Nanobody variants against an Anaerolineae nucleotidyltransferase domain-containing protein

A helix-borne tryptophan, with a second one a turn away, stood out at the binding site on the target, a nucleotidyltransferase domain-containing protein from Anaerolineae. All structures and binding effects described here were computed, not measured.

Target: MAKTAAQVTDEEMAVYRTTAQRREEQERQEQIQRRQRALSLAQQAARLLRTDFQAKQVILFGSLARGDFFHRRSDIDLVVTGVKSQDFWRAWSALDKLGGEFEIDLVDIETASPSLHLVLEQEGIEL

Starting nanobody: DVQLQASGGGSVQAGGSLRLSCVASQNVHNFRQMGWYRQVPGSQRERVALIHGNYTMYAGSVEGRFTISRDNAKNSIYLQMNNLKPEDSAVYYCRASYDQSYWGQGTQVTVSS

Predicted complex (target, then binder):
């Protein structure tokens, strides 16, 4: 016979609360580790852009920069300055080859909207 | 959560045309970037065409043959593929992103010589 919530004993409720607490801690630790991997990849991307594509600045923005909860679907969002227009697509393609866990969205500063410029001022982190 | 529905794949002979569609479950105006990617078995997925704001960009291998477009009223993006070549055969995926990536299911494009 299946129990309803009203029939669950105090001891059973304590086990459920402890299980929920352990699950929350596991999710928090996974998010911290995922964020660390994303930051490491963002730094690798910045180095590649500077060395191979003559980028002057690489600026991180979005959830990784803000410190939001970093989801499995979260992107690494970068703005770059100093990359020649004819090289931009090739630069982005080179970033794709660094690893597949995270999508890297690359924006040329020359195409950034006014609203993105405000985002960069508020939360941008130069890498 | 965002859902994307890709369609329009099929088989055509070389030189033919196809139009892919991707319908989003929310307003496409909400995304910073939308685009089309393709993948053949055993290869890395590659970016084909992209809309970012008012800008469009294309892989060199498809420029002049493919056109990406957006219809805000229908919450859709499209990929018009003309003068198709056997090397365009792949599974095509649409993607939308603001801070997170959302992917459609693939639609197969097969171009016979």
């Amino acid at each position: 016979m299946a129990k309803t919530a009203a029939q669950v004993t105090d001891e059973e409720m304590a086990v459920y609360r402890t299980t929920a607490q352990r699950r929350e801690e596991q999710e928090r630790q996974e998010q911290i580790q995922r964020r660390q991997r994303a930051l490491s990849l963002a730094q690798q991307a910045a180095r590649l852009l500077r060395t191979d594509f003559q980028a002057k600045q690489v600026i991180l923005f979005g959830s990784l920069a803000r410190g939001d909860f970093f989801h499995r679907r979260s992107d690494i969002d970068l703005v770059v300055t100093g990359v020649k227009s004819q090289d931009f697509w090739r630069a982005w393609s080179a970033l794709d080859k660094l690893g597949g866990e995270f999508e890297i969205d690359l924006v040329d500063i020359e195409t950034a909207s006014p609203s993105l410029h405000l985002v960069l001022e508020q939360e941008g982190i130069e890498l | 959560d965002v859902q994307l529905q890709a369609s329009g794949g099929g088989s055509v002979q070389a030189g033919g045309s196809l139009r892919l569609s991707c319908v989003a479950s929310q307003n496409v105006h909400n995304f910073r970037q939308m685009g089309w990617y393709r993948q053949v078995p055993g290869s890395q997925r590659e970016r084909v065409a992209l809309i970012h704001g008012n800008y469009t960009m294309y892989a060199g291998s498809v420029e002049g043959r493919f056109t990406i477009s957006r219809d805000n009223a229908k919450n859709s993006i499209y990929l018009q593929m003309n003068n198709l070549k056997p090397e365009d055969s792949a599974v095509y995926y649409c993607r939308a992103s603001y801070d997170q990536s959302y992917w459609g299911q693939g639609t197969q494009v097969t171009v016979s010589s």

Numbering runs sequentially along each chain and follows no antibody scheme. At the start, binder R47 and L50 lay against the target tryptophans W89 and W92, while the binder's CDR3 loop met target R73, D75 and D105. All changes were to the binder.

1. H52Q replaced a CDR2 histidine that rested on target V107. The change was predicted to strengthen the interaction and was kept. Q52 hydrogen-bonded to the backbone of target L106, suggesting that a flexible amide suited this strand better than a ring.

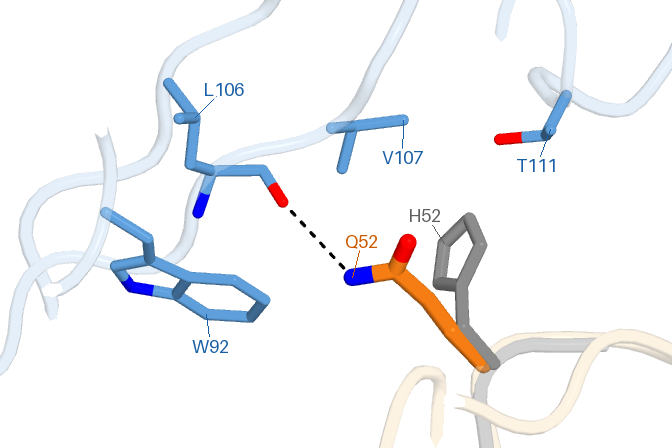
H52Q beside target L106 and V107, with the old side chain gray, the new one orange and target residues blue. Only one of the repeated predictions is pictured each time, with dashes for its possible hydrogen bonds; only those that persist from model to model count as bonds in the text.

2. L50E, Y55I, Y58L and R95N came together. L50 had touched both target tryptophans, Y55 had met target T111, Y58 had grazed target W89, and R95 had paired with target D75 and D105. Predicted engagement fell far below that of the best design so far. No reliable pose emerged, though placing a charge by the tryptophans and removing two salt bridges were plausible costs.

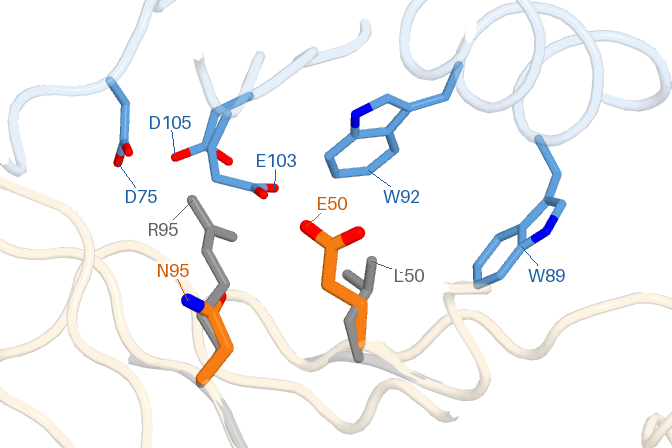
R95N and L50E laid onto the earlier pose, near target D75, W89, W92 and D105.

3. V28I, R32Y and Q33F in CDR1 accompanied Y55G. V28 had no stable contact, while R32 touched target F61, Q33 target W92 and D105, and Y55 target T111. Once these changes were made, the modelled interaction was about as before, and they were set aside. In a shifted pose, Y32 also reached target L116 and F33 target V107. Lost contacts at binder positions 55, 97 and 99 may have offset those gains.

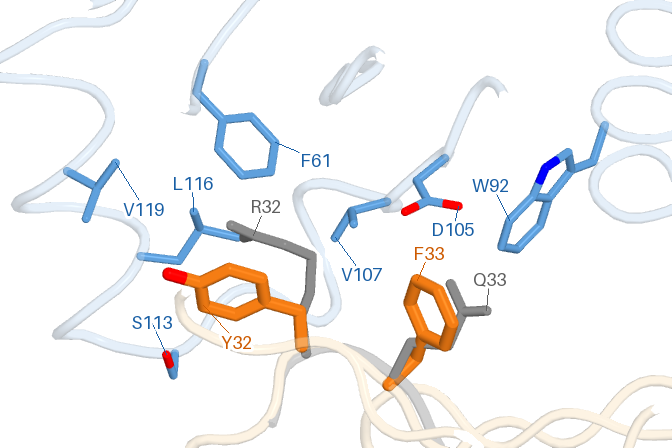
R32Y and Q33F near target F61, W92, V107 and L116, with the old binder laid onto the new pose.

4. S101N altered a CDR3 serine that hydrogen-bonded to target D75 and, backbone to backbone, to target R73. Affinity was estimated to be far lower than for the best design so far. The variant could not be placed with confidence; perhaps the larger amide did not fit where the hydroxyl had.

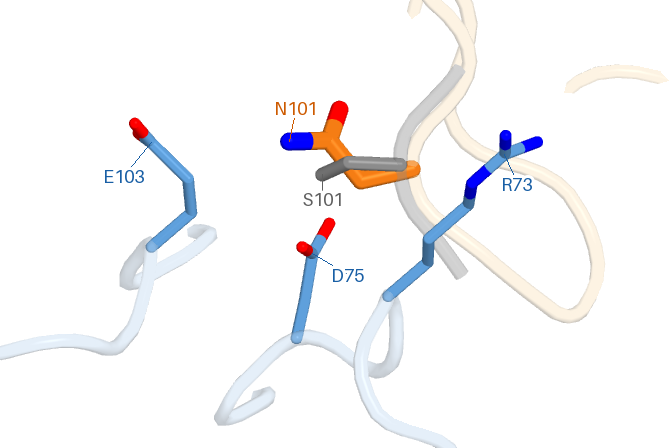
S101N beside target R73, D75 and E103.

5. Y102W enlarged a CDR3 ring lying against target R73. Binding was expected to stay about level, so tyrosine remained. W102 kept the contact, presumably because either ring offered arginine a flat face.

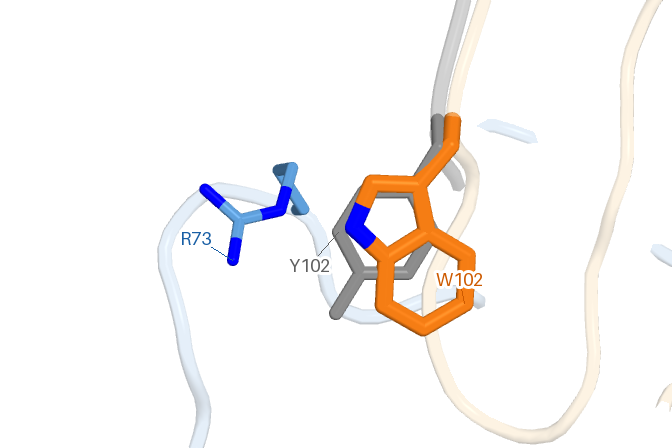
Y102W beside target R73.

6. R32S, L50Y, R95Y and Y102F changed residues that respectively met target F61, both tryptophans, the D75 and D105 pair, and R73. The set was predicted to weaken the interaction greatly. S32 and F102 had no lasting contact, Y50 reached only target W92, and Y95 formed no salt bridges. No single loss could be blamed.

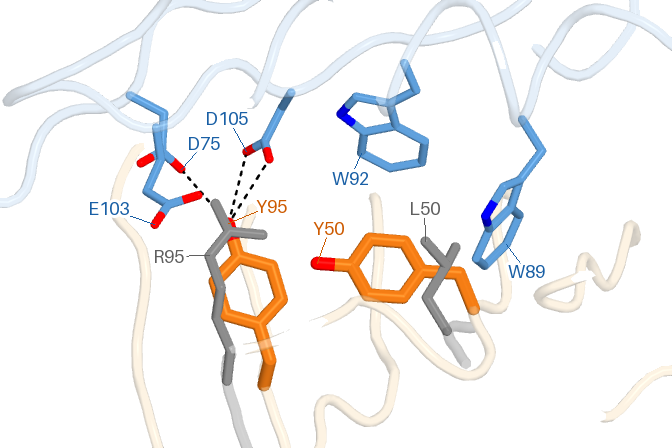
R95Y and L50Y near target D75, W89, W92 and D105.

7. M57G, Y58S, S97L and Q100E were combined. M57 had covered target F88 and W89, Y58 had brushed target W89, S97 had hydrogen-bonded to target D75 and D105, and Q100 had met target H71, R73 and S74. The computed effect was reduced engagement. The pose moved, with L97 on target V107, G57 scarcely in contact and E100 disengaged. Lost packing and hydrogen bonds probably both mattered.

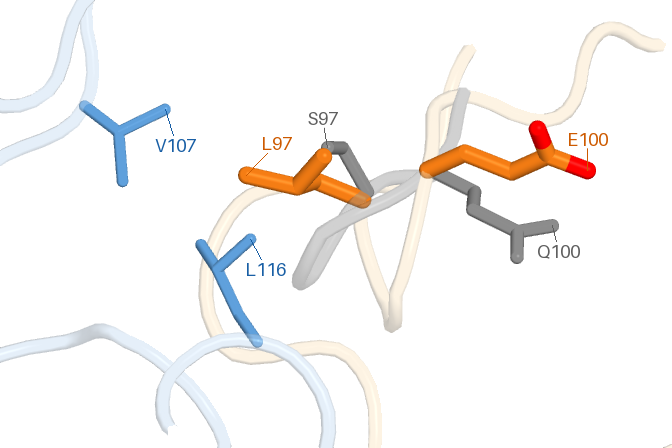
Q100E and S97L with target V107 and L116, the old binder laid onto the new pose.

8. Q52I removed the amide bonded to the backbone of target L106. With this change, the modelled interaction was severely undermined. No dependable pose was found, but isoleucine's side chain cannot hydrogen-bond, a likely handicap beside this strand.

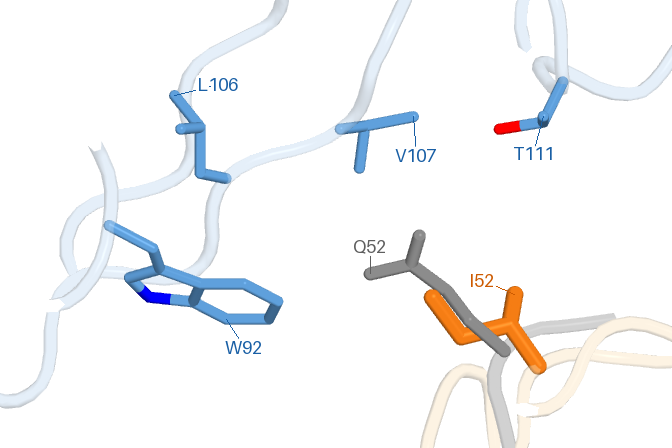
Q52I laid onto the earlier pose, near target L106, V107 and T111.

9. S101M put a long nonpolar side chain in place of the serine bonded to target R73 and D75. Estimated affinity was far below that of the best design so far. M101 lay against target D75 and E103 with neither hydrogen bond, and binder S97 and D99 lost bonds too. As with asparagine, extra bulk seemed the likely problem.

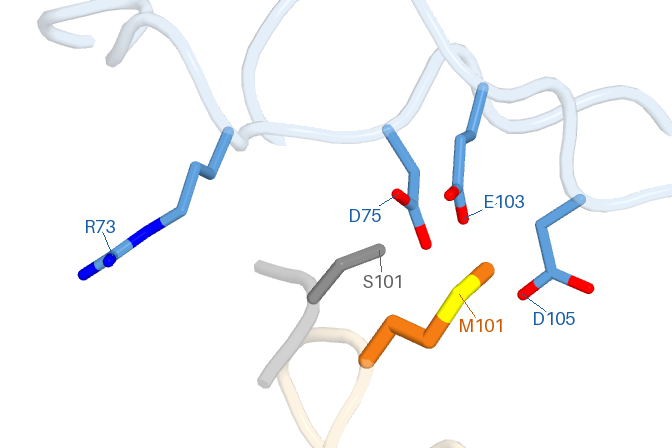
S101M among target R73, D75, E103 and D105.

10. Y102M removed the ring that leaned on target R73. Binding was expected to decrease. M102 made no persistent contact, suggesting that a flexible chain was a poor substitute for a broad ring.

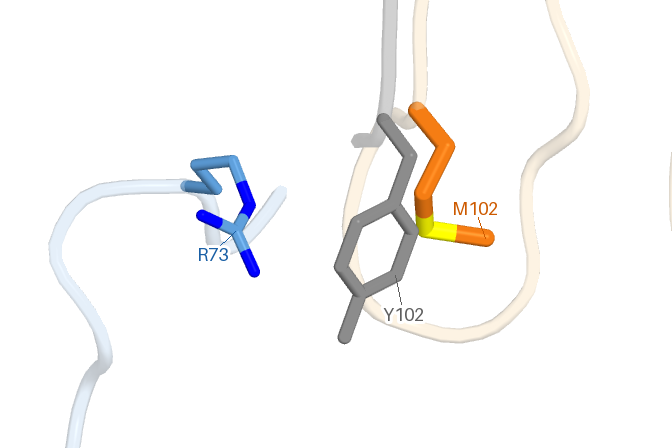
Y102M beside target R73.

11. L50I, R95L, Y98I and Y102T followed. L50 had met the target tryptophans, R95 target D75, E103 and D105, and Y102 target R73; Y98 had no regular partner. Together the changes were predicted to weaken the interaction sharply. I50 retained both tryptophans, whereas L95 and T102 lost contact, making those two the likelier causes.

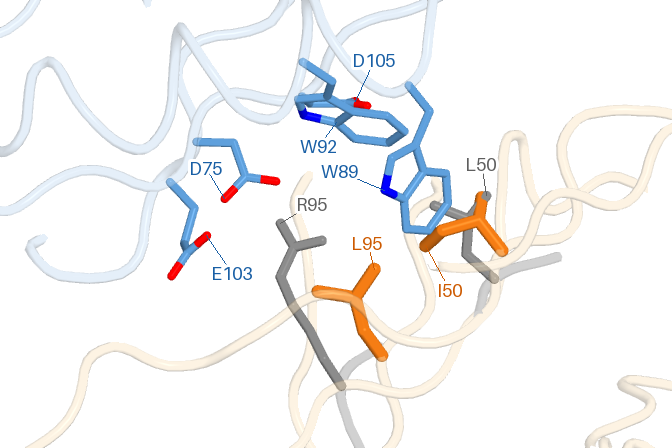
L50I and R95L near target D75, W89, W92 and D105.

12. Y55R exchanged the CDR2 tyrosine resting on target T111. Predicted engagement improved over the best design so far, and the change was carried forward with H52Q. R55 still touched T111 and formed salt bridges with target D108 and E110, while binder Q52 gained hydrogen bonds to target T111 and the D108 backbone. These gains apparently outweighed bonds lost at binder S97 and D99.

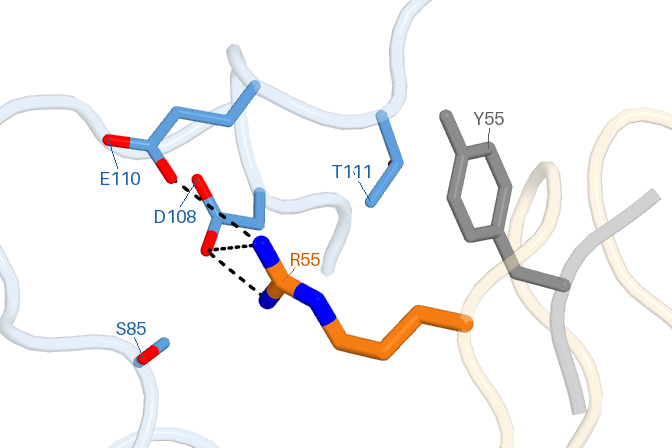
Y55R among target S85, D108, E110 and T111.

13. Q33F, now alone, replaced a glutamine that touched target W92 and hydrogen-bonded to target D105. The modelled interaction was essentially preserved, and the change was not adopted. F33 lay against both residues, apparently trading hydrogen bonding for packing of similar worth.

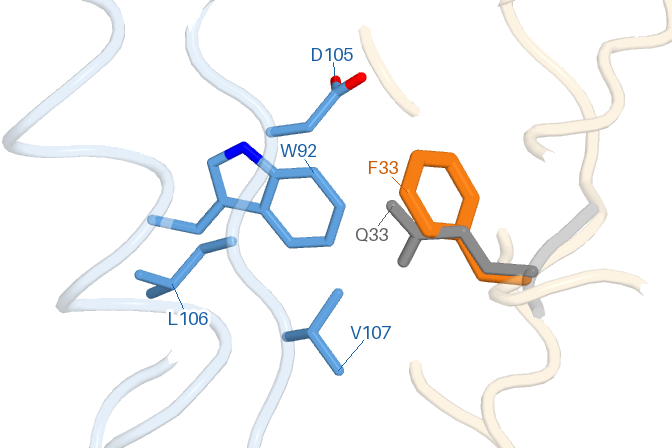
Q33F near target W92, D105 and V107.

14. R32G, R55E, Y58Q and S101K came together. R32 had met target F61 and D105, R55 target D108, E110 and T111, Y58 marginally target W89, and S101 target D75. Affinity was estimated to be lower than for the best design so far. In an altered pose, K101 formed salt bridges with target D75, D77 and D105, but G32 and E55 hardly reached the target. E55 was probably repelled by the acids that had held arginine.

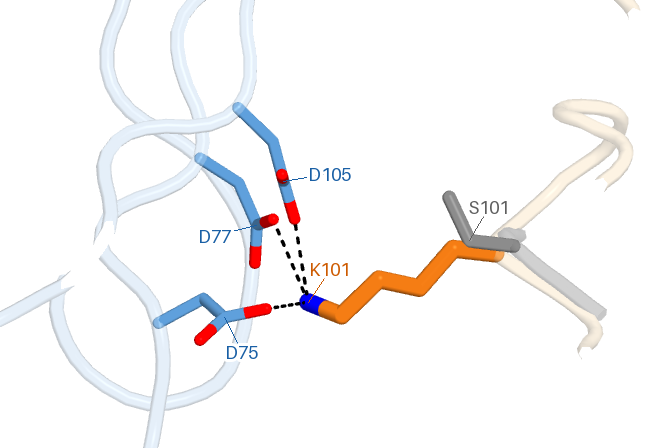
S101K near target D75, D77 and D105, with the old binder laid onto the new pose.

15. V28I, R32Y and Q33F returned, this time with S97K. V28 had no stable partner, R32 touched target F61 and Q33 target W92, and R32, Q33 and S97 all bonded to target D105. Binding was expected to increase, and all four changes were kept. K97 formed salt bridges with target D75, D77 and D105, Y32 lay on target F61 and L116, and F33 on target W92, D105 and V107; I28 stayed uninvolved. Lysine among three acids was an appealing explanation, but no variant isolated it.

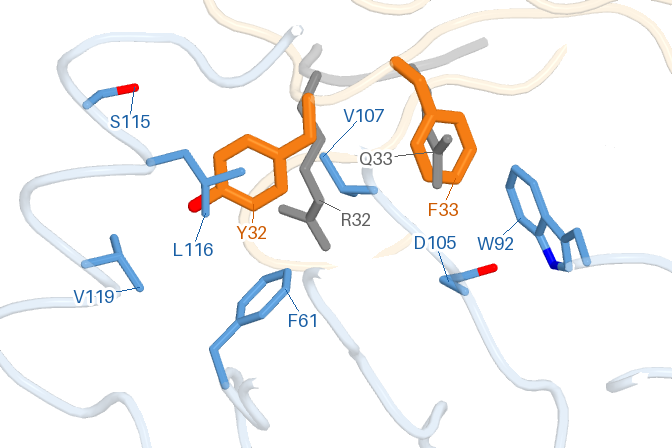
R32Y and Q33F among target F61, W92, V107 and L116.

16. Y32P removed the ring lying on target F61 and L116. The change was predicted to weaken the interaction. Proline held neither contact, which suggested that the tyrosine's packing was useful, though proline may also have distorted CDR1.

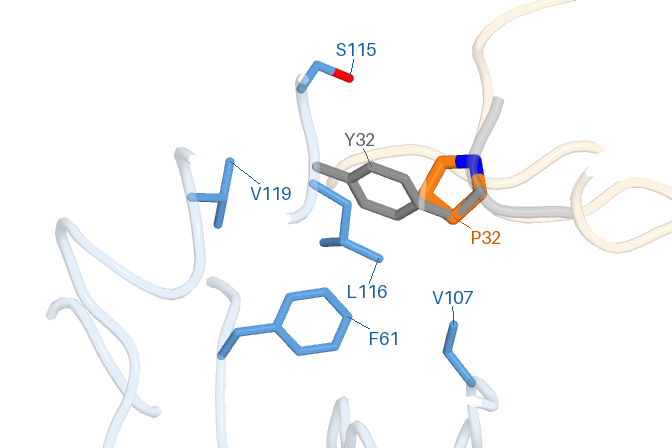
Y32P near target F61, L116 and V119.

17. Y58N shortened a CDR2 residue that only skimmed target W89. Computed engagement was comparable to that of the best design so far, which stayed unchanged. N58 was equally marginal, so this position probably contributed little.

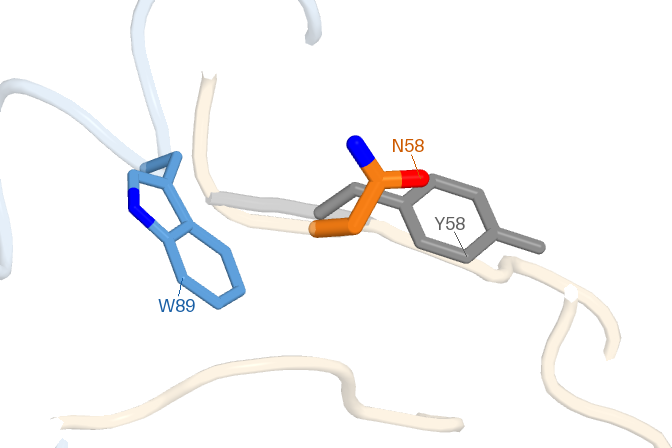
Y58N beside target W89.

18. Y32L, L50S, A59T and S101F were made together. Y32 had touched target F61 and L116, L50 both target tryptophans, A59 target W89, and S101 target D75. The modelled interaction was badly undermined. T59 kept its contact, but L32 lost target L116, S50 lost target W89, and F101 met target D75 without a hydrogen bond. Earlier single changes made position 101 a strong suspect.

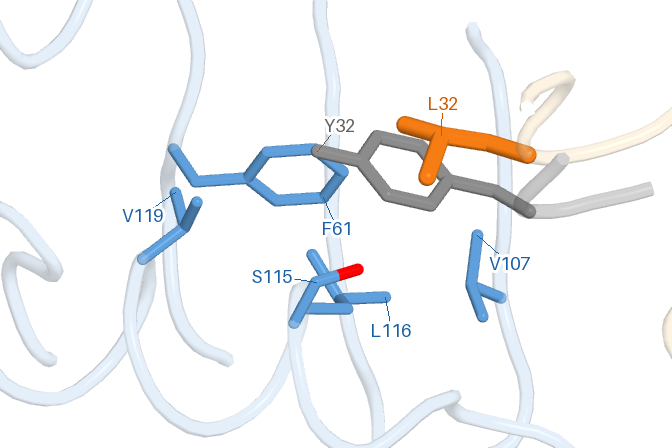
Y32L near target F61, V107 and L116.

19. R55K replaced the arginine that paired with target D108 and E110 and touched target S85 and T111. Affinity was estimated to be close to that of the best design so far, and arginine stayed. K55 preserved both salt bridges, implying that positive charge mattered more than the group carrying it.

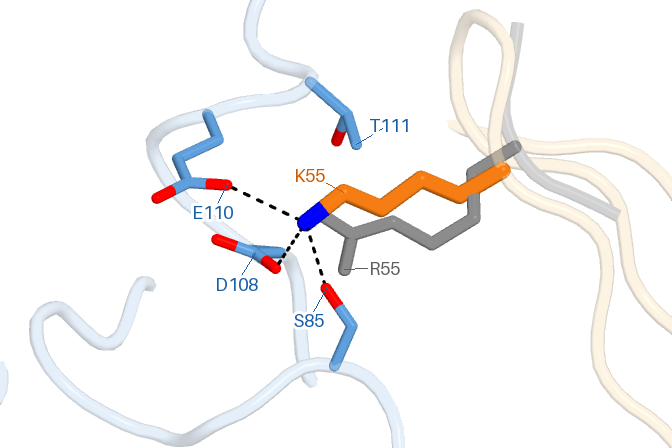
R55K among target S85, D108, E110 and T111.

The best design overall came from variant 15 and carried V28I, R32Y, Q33F, H52Q, Y55R and S97K. Its interface was modelled with confidence, and its predicted binding was far better than that of the starting nanobody.

Final design: DVQLQASGGGSVQAGGSLRLSCVASQNIHNFYFMGWYRQVPGSQRERVALIQGNRTMYAGSVEGRFTISRDNAKNSIYLQMNNLKPEDSAVYYCRAKYDQSYWGQGTQVTVSS

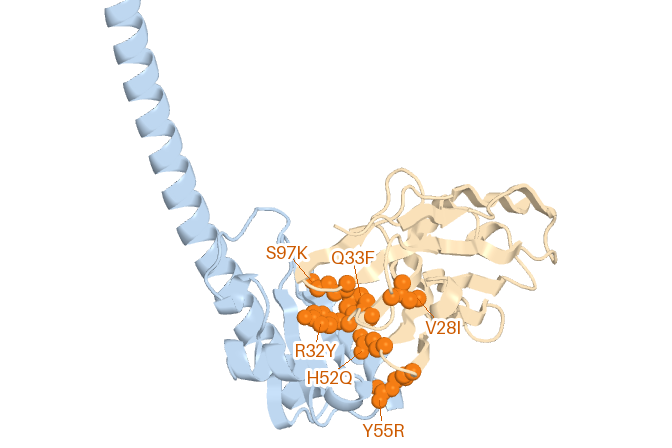
The final complex, with the target pale blue, the binder pale orange and side chains that differ from the start as orange spheres.

The predictions favored positive charge at two acidic patches: binder R95 and K97 facing the target's D75, D77 and D105 cluster, and arginine or lysine at binder position 55 facing target D108 and E110. They also favored glutamine at binder position 52, bonding to the target's strand backbone, and a small serine at 101, bonding to target D75. Binder R47, L50, M57 and A59 covered the aromatic helix face of target F88, W89 and W92, with R47 also pairing with target D96. Binder Y32 covered target F61 and L116, whereas F33 alone brought no clear predicted gain.

The clearest things to avoid in the binder, by these predictions, were larger residues at 101, isoleucine at 52, proline at 32 and, at least in the earlier design, methionine for the ring at 102. Uncharged residues at 95, polar ones at 50 and an acid at 55 also looked unfavorable, although each was tried only alongside other changes.